Nanobody substitutions against an FeS cluster biogenesis protein

The target was an FeS cluster biogenesis domain-containing protein from Gammaproteobacteria, possibly one domain of a longer chain. Its site spanned several strands and the loops and helices beside them, mixing hydrophobic patches with polar and charged side chains. All the structures and binding effects described here were computed, and none was measured.

The target sequence: MTAQVYDPTTISMTPAAQDHVGQQIAREGAKALLLGVTDSGCNGYMYELSYLSKAPTAAKKFDFAGEVRVYVQEANWDIVCGTEIDYVIEGLNSSLKFNNPNADTLCGCGESFSIRGT

The starting binder, a 120-residue nanobody: EVQLVESGGGLVQAGGSLRLSCAASGFTFAISDIYWYRQAPGKEREWVAAIGEHIPAKYADSVKGRFTISRDNSKNTVYLQMNSLKPEDTAVYYCNVLLRDGKHLEDFYWGQGTQVTVSS

Computed backbone of the complex, before any changes:
């Protein structure tokens, strides 16, 4: 797919990401994932994925296949909305990737971003 | 053990001010992200403000310009300065932190809350 559709009302996960995350949830014994951001050294944000021991009660909830549940705190929603979570294998390495069509990459590391329109 | 104790609530007239405190213990306060939430009668708990070591202060739209969150690491305390209070701000206010629960997992820890009542 040459471009993904930006939908700021939700977040999405590719099938590859759902399978990987489901395995990680089972391995860690977690109940849910929390998708958030942290401050980067480039005056921007970096995605942060947390494995939770309990489902939070005051966060946005998104259900995916394989009983994968991802939560987003309201404090981070304006940044995280519209993000697609993917799992990419490049040779012997693999990692989660976070695709946000409304984000601009900051600095050369590729991990820092900001949101268009401020 | 992790403890969060809110204080500073009370009854105030509209237009007035209050300063809430959240005293924390049992975890490494200086590196933790601390949140304020509130819950009005019959409503779901809603986010108000957040502050972290590496995350700048953030506010819900309904309180921007009126509330200020701050922290004092020497006292392990987070504050919420509430100015220009409105009857709609009436709620129980809670502080909250996300911490590792033993090894690899994280969990949210809540205080008991402090009541704020704003009369018209």
């Amino acid at each position: 797919m040459t471009a993904q559709v930006y939908d700021p009302t939700t977040i999405s996960m590719t099938p590859a990401a759902q399978d990987h995350v489901g395995q990680q949830i089972a391995r860690e014994g977690a109940k849910a994932l929390l998708l958030g951001v942290t401050d980067s050294g480039c005056n921007g944000y970096m995605y942060e994925l947390s494995y939770l021991s309990k489902a939070p009660t005051a966060a946005k909830k998104f259900d995916f296949a394989g009983e994968v549940r991802v939560y987003v705190q309201e404090a981070n929603w304006d940044i995280v909305c519209g993000t697609e979570i993917d799992y990419v294998i490049e040779g012997l390495n693999s990692s989660l990737k976070f695709n946000n069509p409304n984000a601009d990459t900051l600095c050369g590391c590729g991990e820092s971003f900001s949101i268009r329109g401020t | 053990e992790v403890q969060l104790v809110e204080s500073g609530g009370g009854l105030v007239q509209a237009g007035g001010s209050l300063r809430l405190s959240c005293a924390a213990s049992g975890f490494t306060f200086a590196i933790s992200d601390i949140y304020w939430y509130r819950q009005a009668p019959g409503k779901e708990r809603e986010w108000v403000a957040a502050i972290g070591e590496h995350i700048p202060a953030k506010y819900a739209d309904s309180v921007k310009g009126r509330f200020t969150i701050s922290r004092d690491n020497s006292k392990n305390t987070v504050y919420l300065q509430m100015n220009s209070l409105k009857p709609e701000d009436t709620a129980v206010y809670y502080c909250n932190v996300l911490l590792r629960d033993g090894k690899h997992l994280e969990d949210f820890y809540w205080g008991q809350g402090t009541q704020v009542t704003v009369s018209s």

Numbering runs sequentially along each chain, without an antibody scheme. In the starting model, the binder's CDR3 paired its backbone with target Tyr51 and Ser53, while CDR2 lay against target Thr38 and Asp39. Binder Tyr35 in CDR1 and the framework's Trp47 covered the target around Ala75. Each variant was built on the best design so far, the incumbent, and compared with it.

The first variant put phenylalanine in place of Tyr35, isoleucine in place of Leu105 and valine in place of Asp107. Predicted binding was far weaker, with no reliable pose. Tyr35 had hydrogen-bonded to target Gln73, Leu105 had rested on target Ala30, Tyr51 and Ser53, and Asp107 had formed a salt bridge with target Lys54. Two polar groups disappeared together, so no single loss could be blamed.

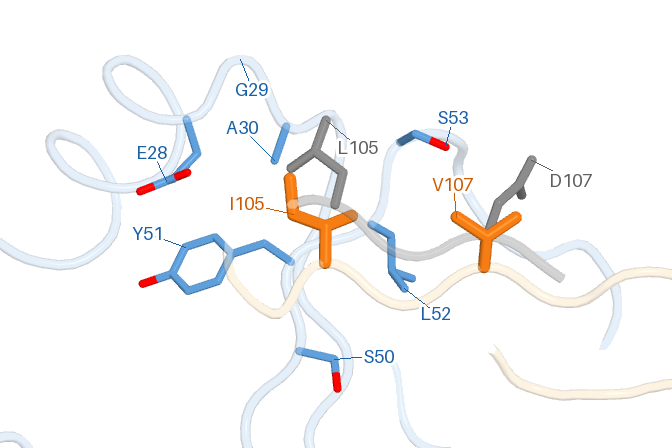
Isoleucine at 105 and valine at 107, overlaid on the earlier pose near target Ala30, Tyr51 and Ser53, with old side chains gray, new ones orange and target residues blue. Each close-up shows one of several predicted models, with close polar atoms joined by dashes; some don't hold up in repeat predictions, and the text doesn't count them.

Isoleucine in place of Lys58, in CDR2, gave a far poorer predicted binder with no dependable placement. The lysine had hydrogen-bonded to the backbone of target Ala75. A shorter, purely hydrocarbon side chain cannot do that, which probably contributed.

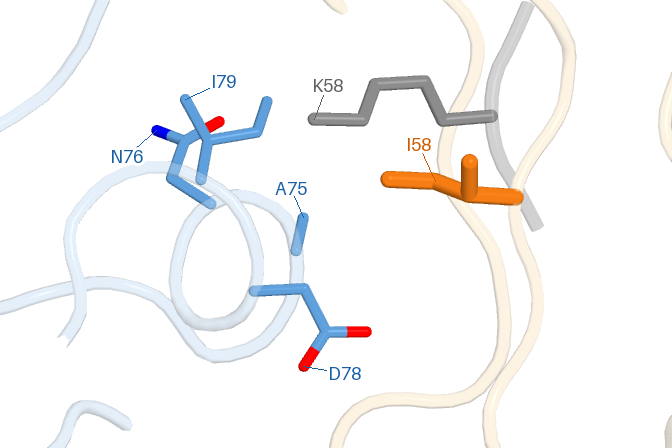
Isoleucine in place of Lys58, beside target Ala75 and Asn76.

Next came phenylalanine in place of Tyr35, histidine in place of Asp107 and tryptophan in place of Phe108. This variant ranked far lower, and its pose was uncertain. Phe108 had nestled against target Leu34, Pro56 and Gln73. A larger ring might have crowded that patch, but the groups bonding to target Gln73 and Lys54 had also changed.

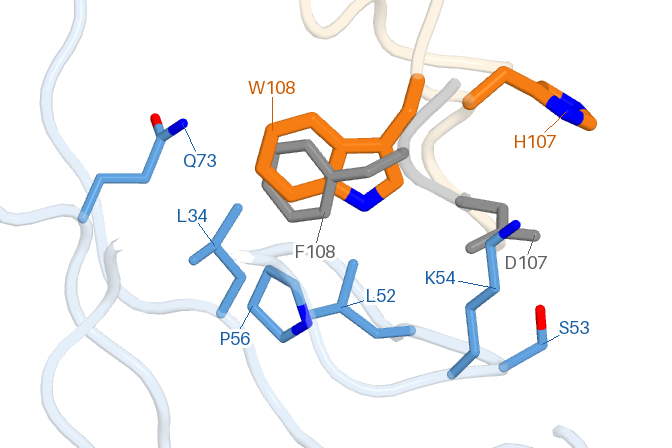
Tryptophan at 108 and histidine at 107, near target Leu34, Lys54, Pro56 and Gln73.

With leucine in place of Lys58 and histidine in place of Leu105, predicted affinity was lower. His105 lay against target Glu28, Ala30 and Tyr51, hydrogen-bonding to the Glu28 backbone and to Ser53. Leu58, however, only grazed target Ala75, and the new bonds apparently did not make up for the lysine's.

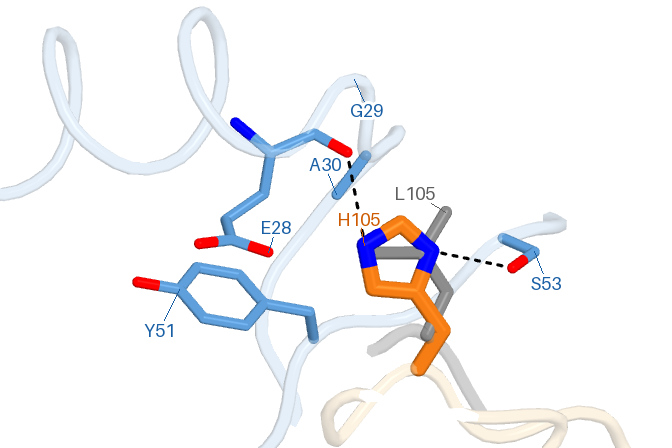
Histidine in place of Leu105, among target Glu28, Ala30, Tyr51 and Ser53.

Arginine in place of Phe108 was predicted to be severely damaging, and no convincing complex emerged. The likely reason was that a flexible, charged side chain suited the largely nonpolar patch at target Leu34 and Pro56 much less well than an aromatic ring.

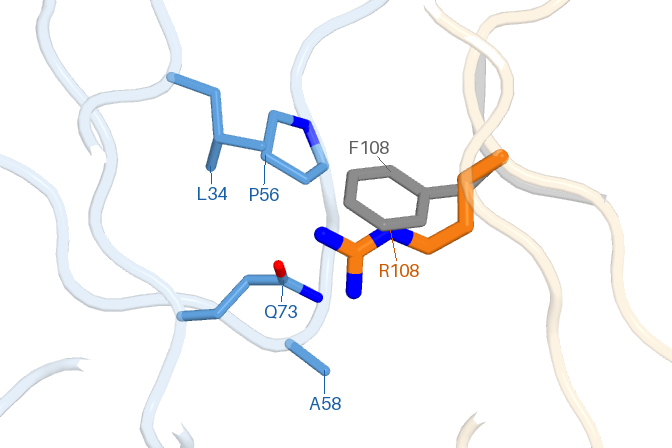
Arginine in place of Phe108, overlaid on the earlier pose by target Leu34, Pro56 and Gln73.

Another variant combined leucine in place of Lys58, lysine in place of Glu106 and tyrosine in place of Asp107. Predicted binding was much weaker, without a settled pose. Glu106 had hydrogen-bonded to target Ser50 and supplied the backbone pairing with Tyr51 and Ser53. Its neighbour's salt bridge and the Lys58 bond were disturbed too, leaving the cause unresolved.

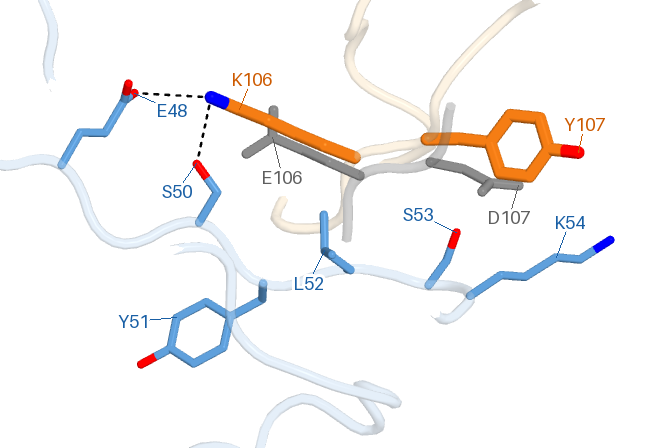
Lysine at 106 and tyrosine at 107, along target Glu48 and Ser50 through Lys54.

Serine in place of His104, in CDR3, was predicted to be tolerated, ranking about level with the incumbent. Packing against target Glu28 gave way to a hydrogen bond with it, and binder Lys58 gained packing on target Ala75. The exchange seemed even, and histidine stayed.

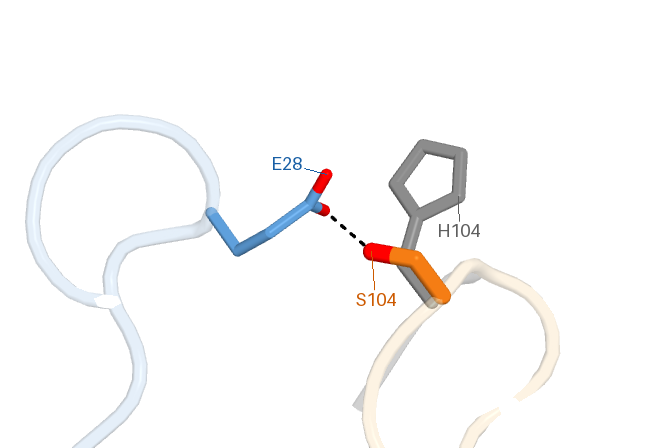
Serine in place of His104, next to target Glu28.

Glutamine in place of both Leu98 and Asp107 made a far poorer predicted binder that could not be placed reliably. Leu98, in CDR3, had only brushed target Leu34, Ser50 and Leu52. An amide near those leucines may have been unwelcome, and a neutral residue at 107 could not keep the salt bridge.

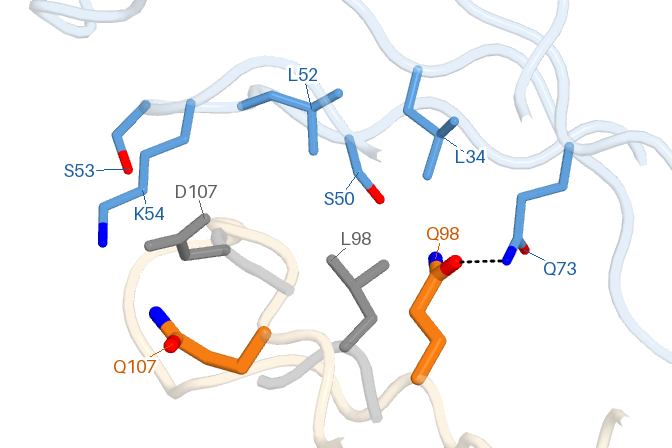
Glutamines at 98 and 107, near target Leu34, Leu52 and Lys54.

Phenylalanine in place of Leu98, isoleucine in place of Glu106 and serine in place of Asp107 together ranked lower. Phe98 reached target Leu34, Leu52 and Gln73, but binder Phe108 lost Leu34 and Gln73, as though the rings competed. Ile106 kept the backbone pairing and packed on target Ser50 and Leu52, while Ser107 bonded to target Ser53 instead of Lys54. Even a new salt bridge from binder Arg100 to target Glu48 did not redeem the combination.

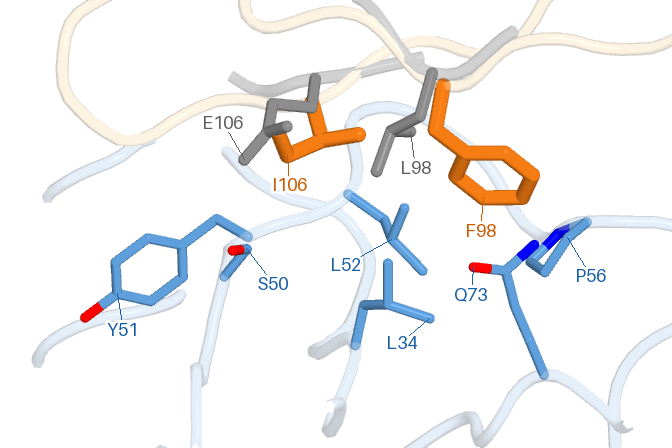
Isoleucine at 106 and phenylalanine at 98, near target Leu34, Ser50, Leu52 and Gln73.

Serine in place of Lys58 lowered predicted affinity. Although polar, it scarcely reached target Ala75, and the hydrogen bond vanished. Binder Arg100 again paired with target Glu48, without compensating. Position 58 appeared to need length as well as a hydrogen-bond donor.

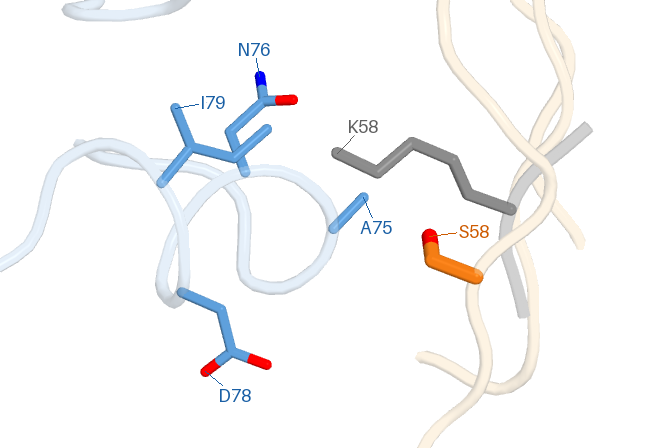
Serine in place of Lys58, beside target Ala75 and Asn76.

Glutamate in place of Lys58, threonine in place of Glu106 and leucine in place of Phe108 were jointly predicted to be very damaging, leaving no trustworthy pose. The donor to target Ala75, the carboxylate at target Ser50 and the ring on target Leu34 all went at once, and their costs could not be separated.

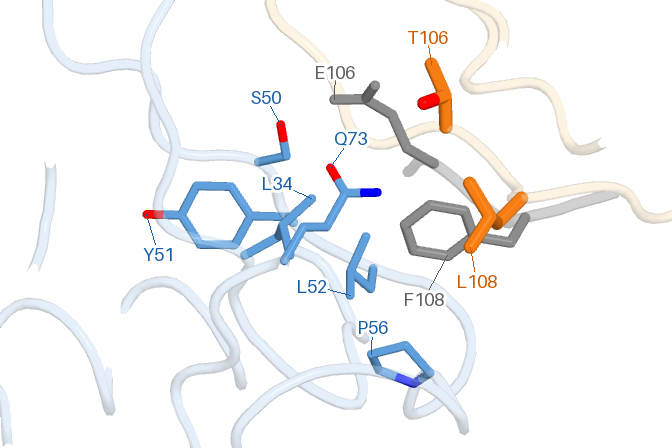
Threonine at 106 and leucine at 108, overlaid on the earlier pose near target Leu34, Ser50 and Pro56.

With lysine in place of Ile55, in CDR2, predicted binding was stronger. Isoleucine had leaned on target Thr38. Lysine instead lay against target Asp39 and Tyr45, and the binder backbone at both 54 and 55 now hydrogen-bonded to Asp39. The positive charge may have helped near that acid, though the new bonds came from the main chain. This variant became the incumbent.

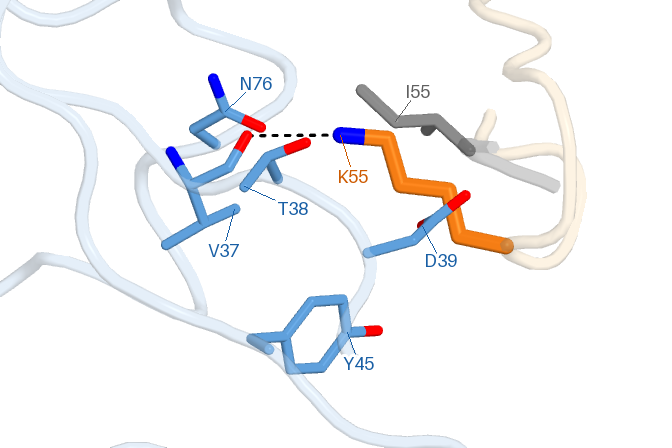
Lysine in place of Ile55, near target Thr38, Asp39 and Tyr45.

Onto it went phenylalanine in place of Tyr35, methionine in place of Pro56 and tyrosine in place of Asp107. The variant ranked higher, and all three were carried forward. The pose shifted. Binder Pro56 had hardly met target Tyr45, whereas Met56 spread over target Asp39, Asn43, Gly44 and Tyr45 and bonded to Asp39 through its backbone. Proline lacks an amide hydrogen to donate, so this was a plausible source of the gain, though it was not tested alone.

Phe35 and Tyr107 kept their packing on the target while giving up the Gln73 hydrogen bond and Lys54 salt bridge, so neither bond was indispensable here. Binder Lys55 lost its packing and Lys58 its bond to target Ala75. Binder Asp33 gained a hydrogen bond to target Thr38 but came close to the like charges of target Asp39 and Glu48.

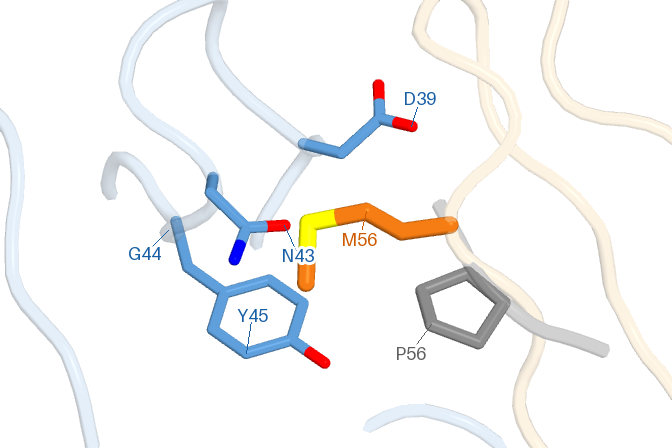
Methionine in place of Pro56, against target Asp39, Asn43, Gly44 and Tyr45.

Lysine in place of Glu106 with threonine in place of Tyr107 gave a better predicted binder, the new incumbent. In the shifted pose, Glu106 had held no steady contact. Lys106 formed a salt bridge with target Glu48 and restored the backbone pairing with Tyr51 and Ser53, while Thr107 merely skimmed target Ser53 and Lys54. Binder Asp101 bonded to target Ser53, Phe108 regained target Leu34, and Asp33 no longer crowded target Glu48. Charge complementarity probably helped, although threonine may have shared the credit, and Lys106 had earlier belonged to a much lower-ranking combination.

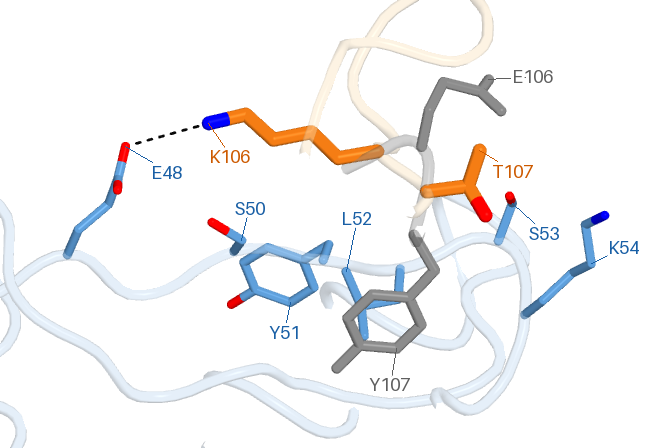
Lysine at 106 and threonine at 107, with the old binder overlaid on the new pose, along target Glu48, Tyr51, Ser53 and Lys54.

Predicted affinity was far lower with tryptophan in place of Phe35, isoleucine in place of Met56 and asparagine in place of Phe108, and no credible pose remained. Added bulk at target Gln73 and Ala75, a branched side chain at Tyr45, or the missing ring at Leu34 could each have been responsible.

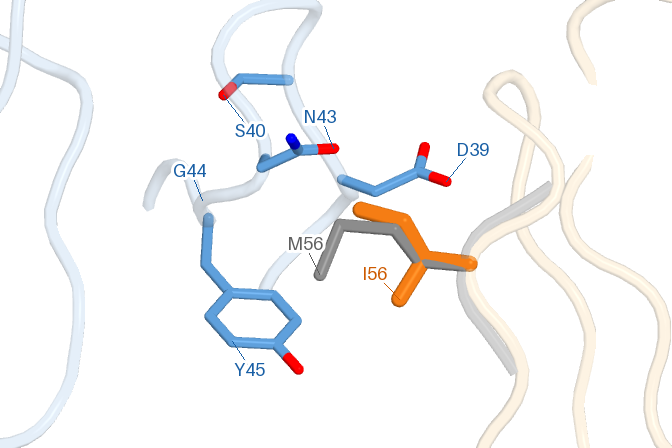
Isoleucine in place of Met56, overlaid on the earlier pose near target Asp39, Asn43 and Tyr45.

Threonine in place of Lys58 with isoleucine in place of Leu105 ranked far lower. By now Lys58 packed on target Ala75 and hydrogen-bonded to Asn76, whereas threonine made only glancing contact. Ile105 kept target Ala30, Tyr51 and Ser53 but lost Leu52. Binder Lys106 picked up target Ser50, yet the Asp101 bond to target Ser53 and the Phe108 contact with target Leu34 disappeared, suggesting that CDR3 sat less snugly.

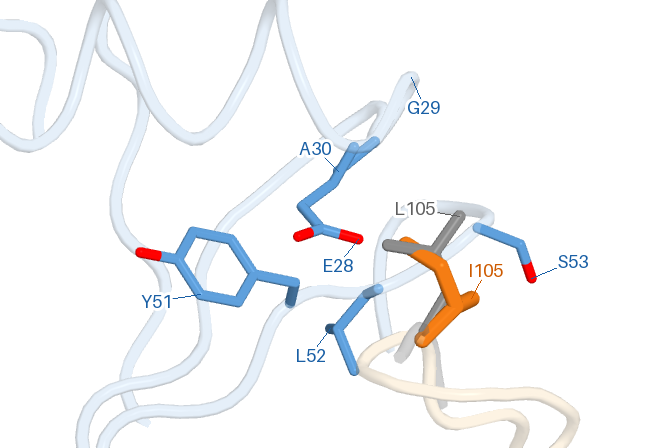
Isoleucine in place of Leu105, among target Ala30, Tyr51, Leu52 and Ser53.

Arginine in place of Lys55, threonine in place of Leu98 and tyrosine in place of Lys106 made predicted binding far weaker, with the placement again doubtful. Tyrosine could not keep the salt bridge to target Glu48. The old contacts said little about the other two, since Lys55 had bonded through its backbone and Leu98 had hardly engaged the target.

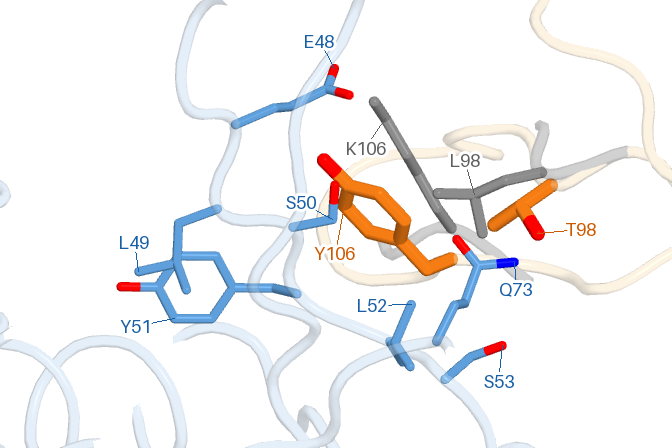
Tyrosine at 106 and threonine at 98, overlaid on the earlier pose near target Glu48, Ser50 and Leu52.

The best design overall therefore carried Phe35, Lys55, Met56, Lys106 and Thr107. It ranked far higher than the start, and its interface was predicted with confidence.

Its sequence: EVQLVESGGGLVQAGGSLRLSCAASGFTFAISDIFWYRQAPGKEREWVAAIGEHKMAKYADSVKGRFTISRDNSKNTVYLQMNSLKPEDTAVYYCNVLLRDGKHLKTFYWGQGTQVTVSS

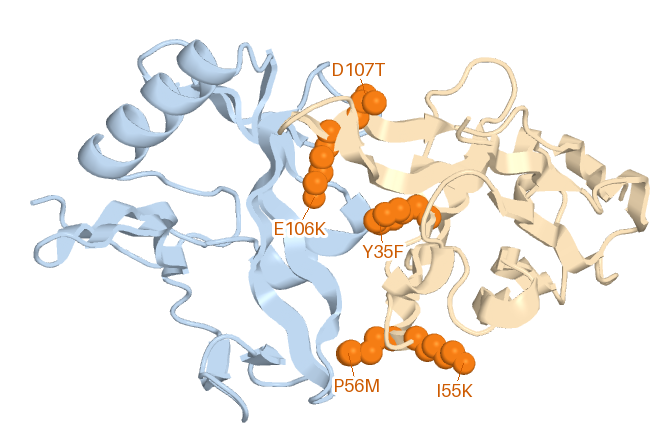
The whole final complex, with the target pale blue, the binder pale orange and the side chains that differ from the start as orange spheres.

For this target, the predictions favored a binder holding on with both CDR2 and CDR3. In CDR2, the backbone from 53 to 56 hydrogen-bonded to target Asp39, with lysine at 55 and flexible methionine at 56, the latter covering target Tyr45. Position 58 favored the long, donating side chain of lysine at target Ala75 and Asn76, and every variant replacing it ranked lower. Nearby, aromatic Phe35 and Trp47 covered target Ala75.

In CDR3, the predictions favored backbone pairing with target Tyr51 and Ser53, leucine at 105, a positive charge at 106 facing target Glu48, and phenylalanine at 108 on target Leu34, Pro56 and Gln73. Position 104 accepted histidine or serine, and 107 did not need an acid in the shifted pose. The models argued against short or hydrophobic residues at 58, arginine at 108 and, more tentatively, proline at 56 or a competing ring at 98. Binder Asp33 still sat close to target Asp39, a possible repulsion that no variant tested.